# A nanobody against a copper iron binding protein from Helicobacter cetorum

The target was a copper iron binding protein from Helicobacter cetorum, possibly a single domain of it: MKASFFVPTITSGSCIERLESYIGDLDGVSHVDVSVAKKKVLVKFSSATSTKAIVEAIRDAGYEAMFNAEEDF

The starting binder was a nanobody of 118 residues: EVQLQASGGGLVQPGGSLRLSCAASGITSPISVMSWYRQAPGKQREVVATITSSGRPNYQDSVEGRFTISRDMAKNTVYLQMNSLKPEDTAVYFCNAIVLRGEILEYWGQGTQVTVSS

Predicted structure:
């Protein structure tokens, strides 16, 4: 499964490692791609997690997020 | 009618300080993120700082340690304390508010000029 998240609080490339750590620690996450320019995070994941759990991980990292159900990959 | 009213800009010498403020009115939903952006002549608008509804700040690398973003939740107001100002901080500064409620609603202020003369 793939999902895209709008993360309007991304300000620089220094955000990438923290976001990758928090999201990547979730069971079932296989890939995290952070776009600083687009303020978006793409996550590949299995049914062991959910878009809701991924949003909460982003918030735990200190960012705000919304799952973007209409995003084309 | 949504309005974001920014103020506090001006002319300052290098090494000086300014405090920007921006009050949002006409937004009835909780504001998820308030931010400051800036645009210098001939450049793209860039994010300077963001702050979440829980008060967590994030900064552009070039301003971290010099600028402080804060917000007053009761007044829907965001502030930017700018210290150790440099000529490269010269820009129009815009405030921004984002409401995340099933969709992304984004609002912009008119901007306030900051000029750091050398």
């Amino acid at each position: 499964m793939k999902a895209s998240f709008f993360v309007p609080t991304i300000t620089s490339g220094s955000c990438i490692e923290r976001l990758e750590s928090y999201i990547g620690d979730l069971d079932g996450v296989s890939h995290v791609d952070v776009s600083v320019a687009k303020k978006k995070v793409l996550v590949k994941f299995s049914s062991a997690t959910s878009t809701k759990a991924i949003v909460e991980a982003i918030r735990d990292a200190g960012y705000e997020a919304m799952f973007n159900a209409e995003e084309d990959f | 009618e949504v309005q974001l009213q920014a103020s506090g800009g001006g002319l300052v010498q290098p090494g000086g300080s300014l405090r920007l403020s921006c009050a949002a009115s006409g937004i009835t939903s909780p504001i998820s993120v308030m931010s400051w952006y800036r645009q210098a002549p001939g450049k793209q608008r860039e994010v300077v700082a963001t702050i979440t509804s829980s008060g967590r700040p994030n900064y552009q690398d070039s301003v971290e340690g010099r600028f402080t973003i804060s917000r007053d939740m009761a007044k829907n107001t965001v502030y930017l304390q700018m210290n150790s100002l440099k000529p490269e901080d010269t820009a129009v500064y815009f405030c921004n508010a984002i409401v995340l409620r099933g969709e992304i609603l984004e609002y912009w202020g008119q901007g306030t000029q900051v000029t750091v003369s050398s």

The site centered on two target loops, P8 to S12 and G62 to M66, with F6 and K39 contributed by strands. The nanobody met it with all three complementarity-determining regions (CDRs) and part of its framework. Residues are numbered sequentially along each chain, not by an antibody scheme, and every substitution belongs to the binder. All structures and effects on binding described here came from computation, not experiment.

## CDR2 and the edge of the site

The first design combined R56D, Y59N and G102S. In CDR2, R56 had rested on target G62 and Y59 had made a backbone hydrogen bond to target T11; in CDR3, G102 had grazed target M66. Together the substitutions made for a better predicted binder, which became the running best.

The new residues kept those contacts. Binder T52 gained target Y63 and binder D61 engaged target S12 more fully, while binder I98 lost target F6 and P8. Aspartate may have suited a surface near target R18 better than arginine did, but no substitution was tested alone.

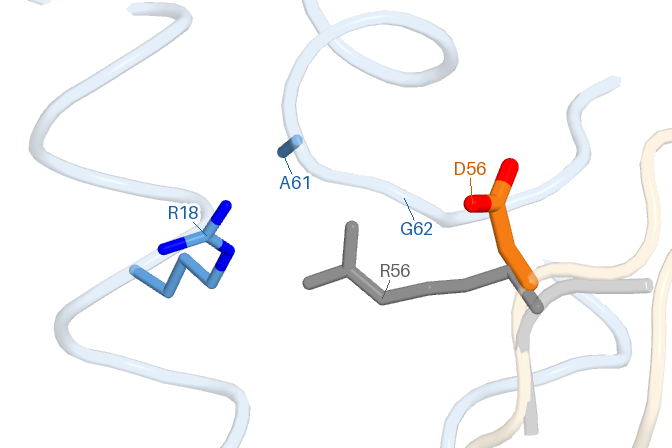
R56D beside target R18, A61 and G62, with the old side chain gray, the new one orange and target residues blue. In every panel, a dashed line is a polar contact in that particular model; the discussion ignores those that don't recur across predictions.

Next came T52K, R101P and E103D. T52 had lain against target Y63, while R101 and E103 had only brushed target M66. Under these substitutions, predicted binding was far worse. No reliable pose emerged, so the cause remained open; a long lysine could have crowded the interface, or proline could have distorted CDR3.

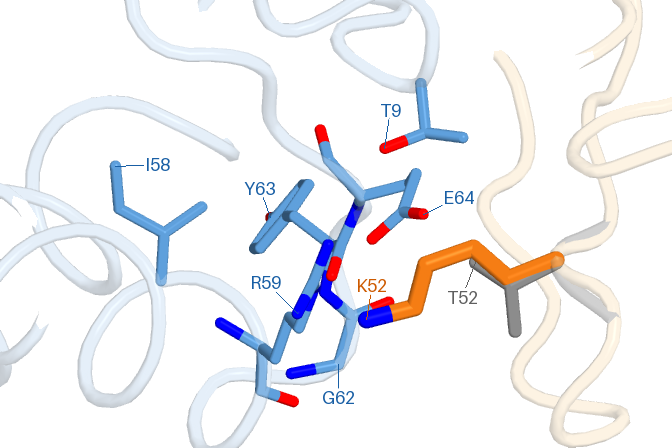
T52K, laid onto the earlier design's pose, with target T9, R59 and G62 to E64.

Consider S54R, at a CDR2 serine that had no steady contact with the target. Relative to the running best, predicted affinity was raised, and the substitution was carried forward.

The arginine formed a salt bridge with target E64, hydrogen-bonded to the backbone of target Y63 and lay against target R59. Binder I98 also regained target P8. The long side chain apparently reached enough new partners to outweigh the like charge of R59.

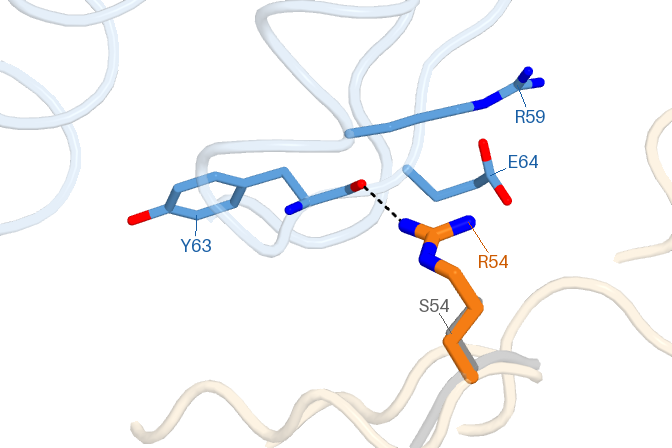
S54R with target R59, Y63 and E64.

The following design carried T52S, D56N and R101I. T52 had by now only light contact with target T9 and G62 to E64, D56 rested on target G62, and R101 grazed target M66. When these were modeled, the complex was greatly destabilized.

S52 brushed only target T9 and E64, while N56 and I101 kept the old contacts. Losing the threonine methyl or the aspartate charge may have mattered, but the small contact changes did not explain so large a drop.

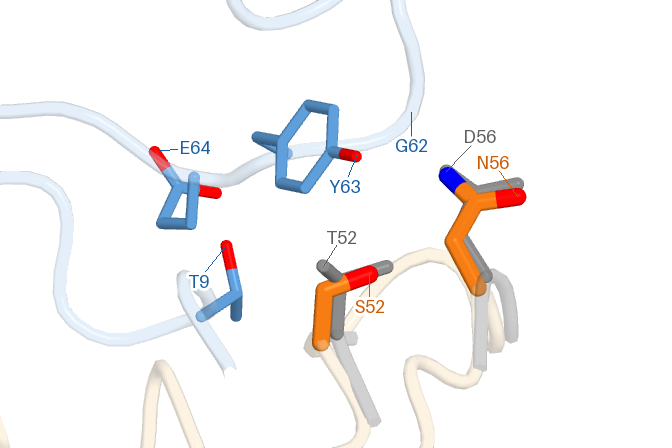
T52S and D56N with target T9, G62, Y63 and E64.

R54P, I98V and R101N were tried together. R54 had engaged target R59, Y63 and E64, I98 had covered target P8, and R101 had skimmed target M66. Following these substitutions, the binder was predicted to bind far more weakly. The complex could not be placed with confidence. Proline could supply none of the arginine's polar contacts, and valine shortened a hydrophobic side chain, so either might have contributed.

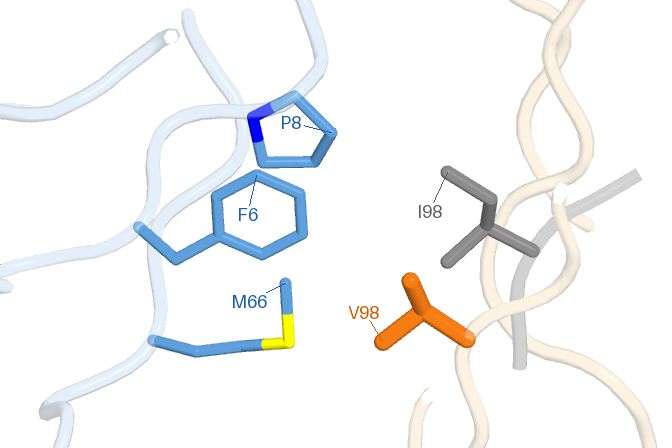
I98V with target F6, P8 and M66.

## CDR1, CDR3 and the surface around F6, P8 and M66

Another design joined V33I in CDR1 with I98T and L100I. V33 had sat against target T9 and E64, I98 against P8, and L100 against F6, E64 and M66. With these, the modeled binder held the target far less firmly.

I33 added target P8, but T98 had no steady partner and I100 kept only target E64. A polar residue at 98 and a side chain branching close to the backbone at 100 probably left the hydrophobic patch poorly covered.

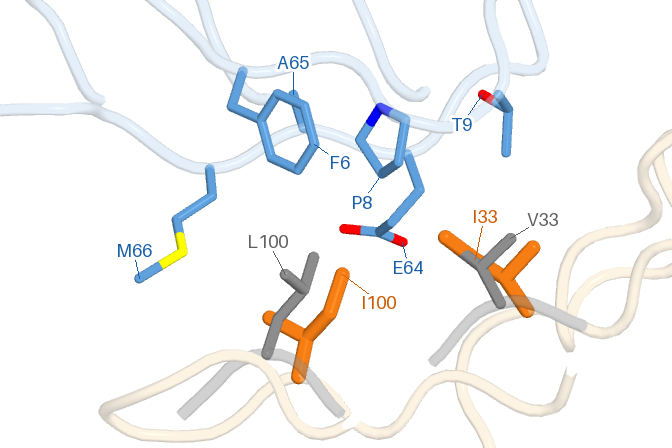
V33I and L100I with target F6, P8, T9, E64 and M66.

I98L, L100M and R101N followed. Again the old residues met target P8 through I98, target F6, E64 and M66 through L100, and the edge of M66 through R101. Against the target, this set made for a better predicted binder and became the running best.

L98 stayed on target P8, M100 exchanged F6 for P8 while keeping E64 and M66, and N101 remained peripheral. Flexible methionine may have fitted the patch more closely, although the gain belonged to the three together.

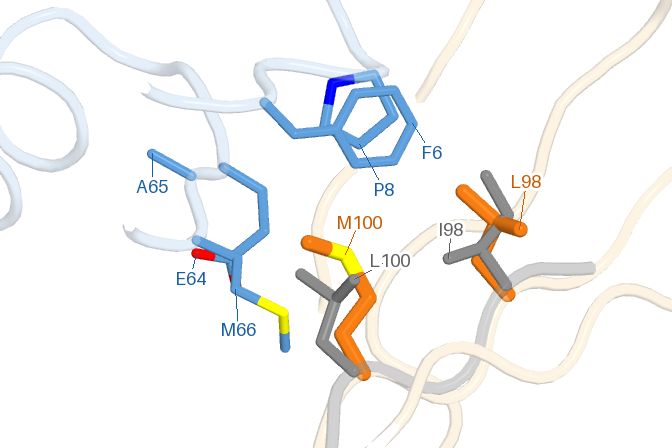
L100M and I98L with target F6, P8, E64, A65 and M66.

The next design introduced D56R, L98I and N101S, where D56 had touched target G62, L98 had covered P8 and N101 had grazed M66. Under these substitutions, computed binding was far worse.

I98 reached both target F6 and P8, but R56 stood close to the like charge of target R18. Binder R54 lost its packing against target R59, and binder D61 lost its backbone hydrogen bond to target S12. Repulsion at position 56 was a plausible cause.

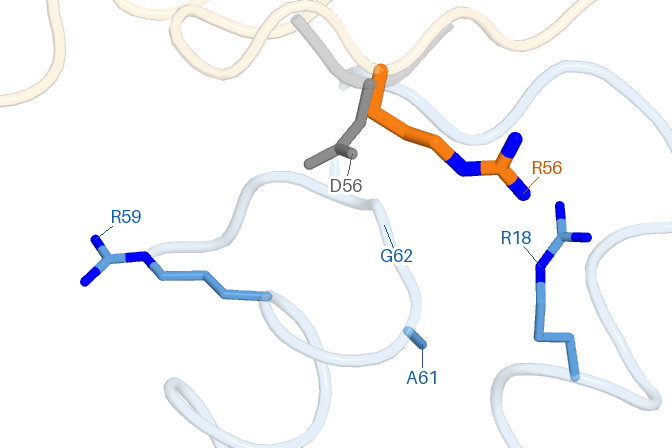
D56R with target R18, R59, A61 and G62.

Consider N101S alone, at a residue that merely brushed target M66. Predicted affinity was neither appreciably raised nor lowered, and N101 was retained. Serine made the same glancing contact, which suggested that the preceding loss had come from position 56 or 98.

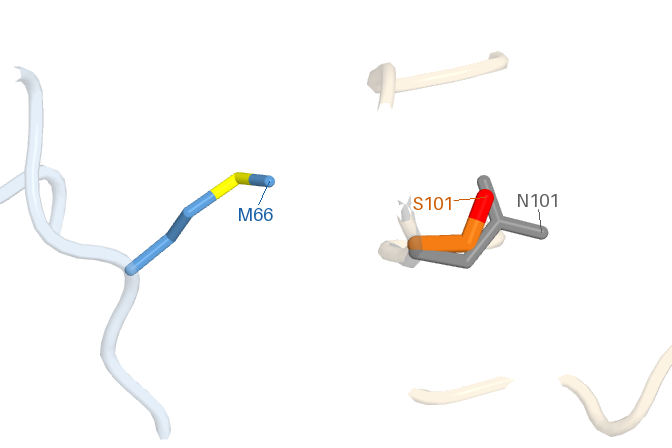
N101S with target M66.

S32Y replaced a CDR1 serine in marginal contact with target E64. When it was modeled, the complex was greatly destabilized.

The tyrosine lay against target E64 and hydrogen-bonded to it and to the backbone of target A65, but binder M100 lost both P8 and E64. The ring seemed to have gained its contacts by displacing a more valuable neighbor.

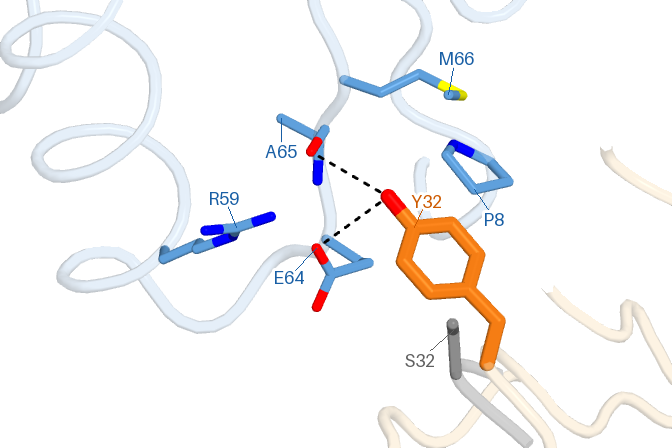
S32Y with target P8, R59, E64, A65 and M66.

## CDR2 between the two target loops

V33I, R54S and N59Y came next. V33 had met target T9 and E64, and N59 had made the backbone hydrogen bond to target T11. In the running best, R54 lay along target R59 and hydrogen-bonded to its backbone. Following these substitutions, the binder was expected to bind far more weakly. No dependable pose was found. Undoing the favorable S54R was a likely contributor, though the other two could not be excluded.

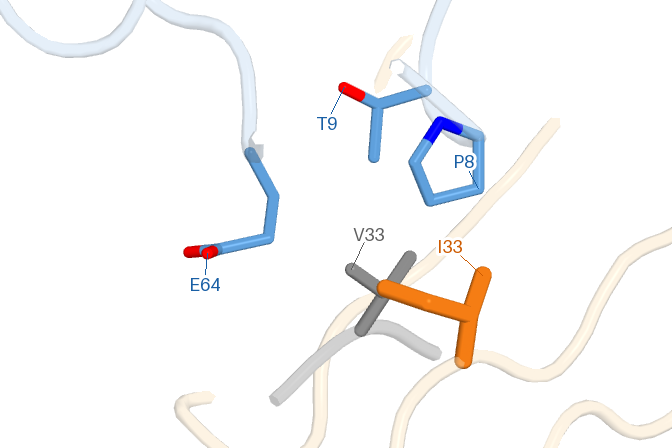
V33I with target P8, T9 and E64.

One design combined N58F, N59G and I104W. N58 had hydrogen-bonded to the backbone of target G62 and lain against Y63, N59 had bonded to target T11, and I104 had covered target F6 and M66. With these, the binder was predicted to hold the target far less firmly. Its placement was uncertain, but two large rings may have been hard to accommodate, and glycine may have loosened the backbone facing T11.

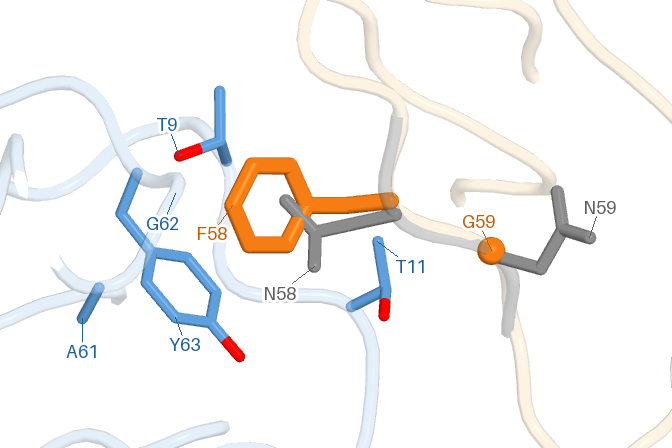
N58F and N59G, laid onto the earlier design's pose, with target T9, T11, G62 and Y63.

T50P, N58D and L98R were then applied. T50 had packed against target T9 and hydrogen-bonded to its backbone, N58 had engaged target G62 and Y63, and L98 had covered target P8. The combination made for a far worse predicted binder, without a trustworthy pose. Each substitution had a possible cost: proline removed a hydroxyl, aspartate removed an amide hydrogen-bond donor, and arginine brought charge to a hydrophobic patch.

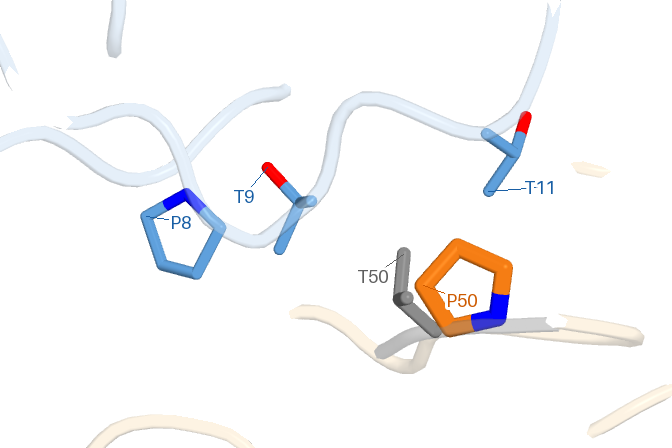
T50P, laid onto the earlier design's pose, with target P8, T9 and T11.

D56N, N58G and L98M altered the residues that met target G62, the G62 and Y63 pair, and P8, respectively. Under these substitutions, predicted binding was worse.

N56 stayed on target G62, M98 reached target F6 as well as P8, and binder R54 gained a salt bridge with target E56. G58, however, only grazed target T11. The lost hydrogen bond and packing of N58 may have outweighed the additions.

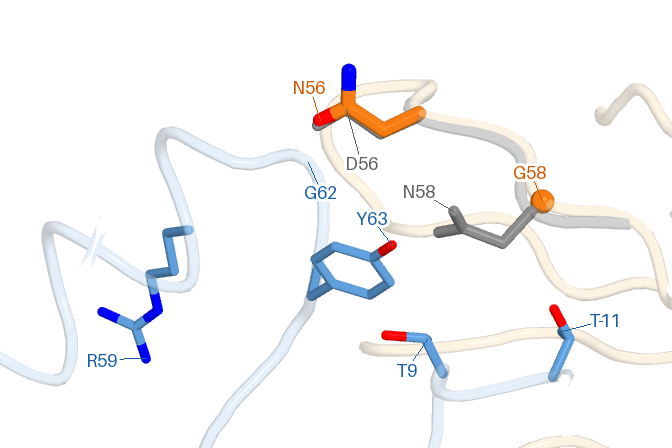
N58G and D56N with target T9, T11, R59, G62 and Y63.

## The pockets around P8 and E64

Consider L98V, at the leucine covering target P8. Relative to the running best, computed affinity was lowered. Valine made only faint contact with target F6 and P8; binder M100 gained target A65, while binder T52 lost target Y63. The side chain was probably too short to fill the space.

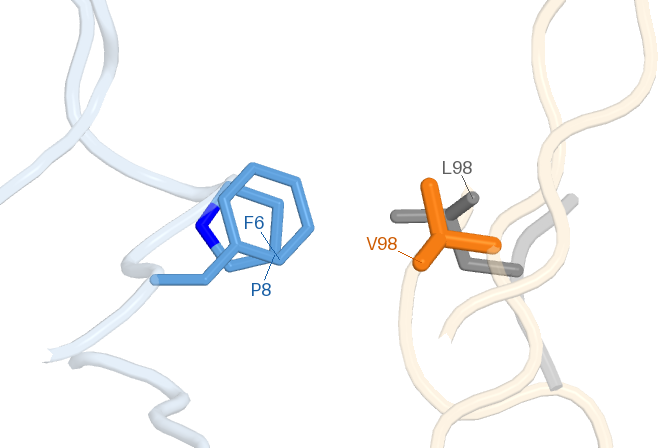
L98V with target F6 and P8.

D56N, N58S and M100F formed the next design. D56 had touched target G62, N58 target G62 and Y63, and M100 target P8, E64 and M66. When these were modeled, the complex was greatly destabilized.

N56 and F100 kept the old partners, and binder R54 bridged to target E56. S58 switched loops, hydrogen-bonding to target T11 and the backbone of T9. Meanwhile binder D61 lost its packing and backbone hydrogen bond at target S12 and its hydrogen bond to S14, suggesting a costly shift at the framework edge.

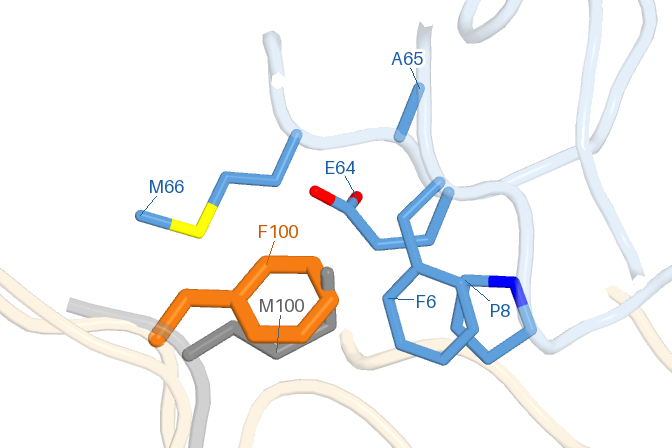
M100F with target F6, P8, E64, A65 and M66.

S32G, M100Y and N101S were combined. S32 had skimmed target E64, M100 had spanned P8, E64 and M66, and N101 had brushed M66. Following these substitutions, the binder was predicted to bind more weakly.

Y100 hydrogen-bonded to target E64 and kept M66 but lost P8. G32 still grazed E64, and S101 had no steady contact. Binder V33, T50 and T52 gained packing along target P8, T9 and T11. The rigid ring may have fitted less well than methionine, though the glycine could also have contributed.

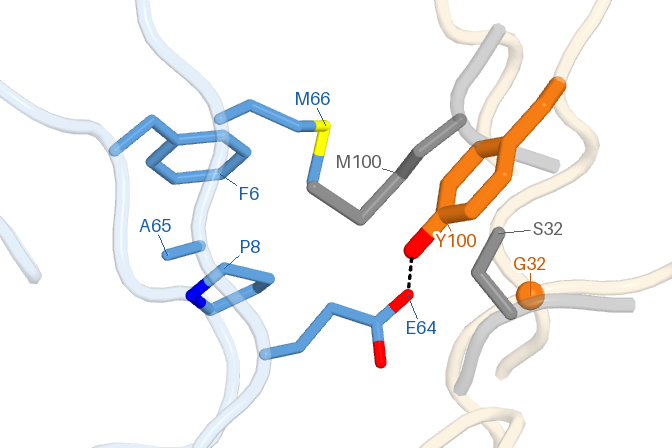
M100Y and S32G with target F6, P8, E64, A65 and M66.

T52R replaced the threonine lying against target Y63 and E64. With it, the modeled binder held the target far less firmly. No credible pose resulted. Despite the nearby acidic E64, the position probably lacked room for arginine, consistent with the earlier design containing lysine there.

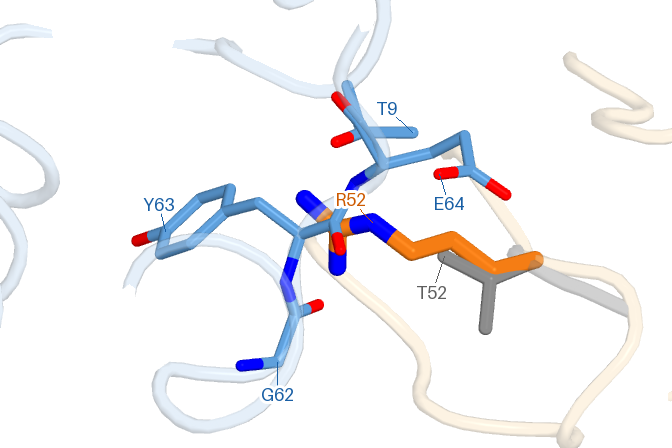
T52R, laid onto the earlier design's pose, with target T9, G62, Y63 and E64.

## The interface as a whole

The best design overall carried S54R, R56D, Y59N, I98L, L100M, R101N and G102S: EVQLQASGGGLVQPGGSLRLSCAASGITSPISVMSWYRQAPGKQREVVATITSRGDPNNQDSVEGRFTISRDMAKNTVYLQMNSLKPEDTAVYFCNALVMNSEILEYWGQGTQVTVSS

It was predicted to bind far better than the starting nanobody, with moderate confidence in the modeled interface.

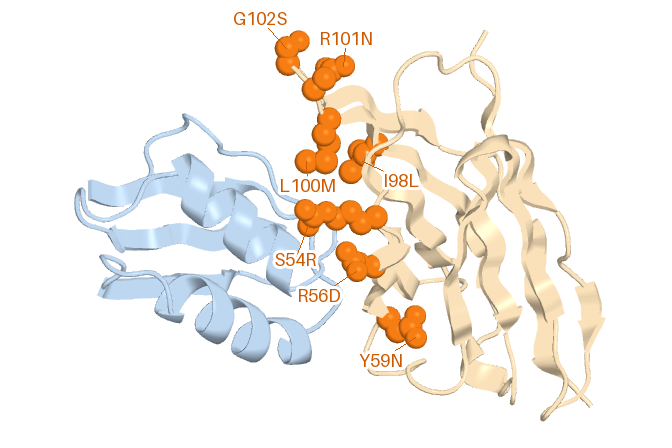
The whole final complex, with the target pale blue, the binder pale orange and side chains that differ from the start as orange spheres.

The predictions favored hydrophobic CDR3 side chains with enough reach to cover target F6, P8 and M66: leucine at 98, methionine at 100 and the original isoleucine at 104. In CDR2 they favored arginine at 54 alongside target R59 and a compact threonine at 52. With less direct support, they favored aspartate at 56 and asparagine at 58, whose amide could bond to the backbone of target G62. Binder V33, V47, T50, N59 and D61 held the target stretch from T9 to S14, and binder Y37 hydrogen-bonded to target K39. Position 101 accepted either asparagine or serine.

The predictions disfavored a bulky ring at 32, a long basic residue at 52 and a short side chain at 98. Positive charge at 56, replacement of N58 and aromatic rings at 100 also fared poorly, though only in combinations. New hydrogen bonds were no assurance of better predicted binding when existing packing was lost.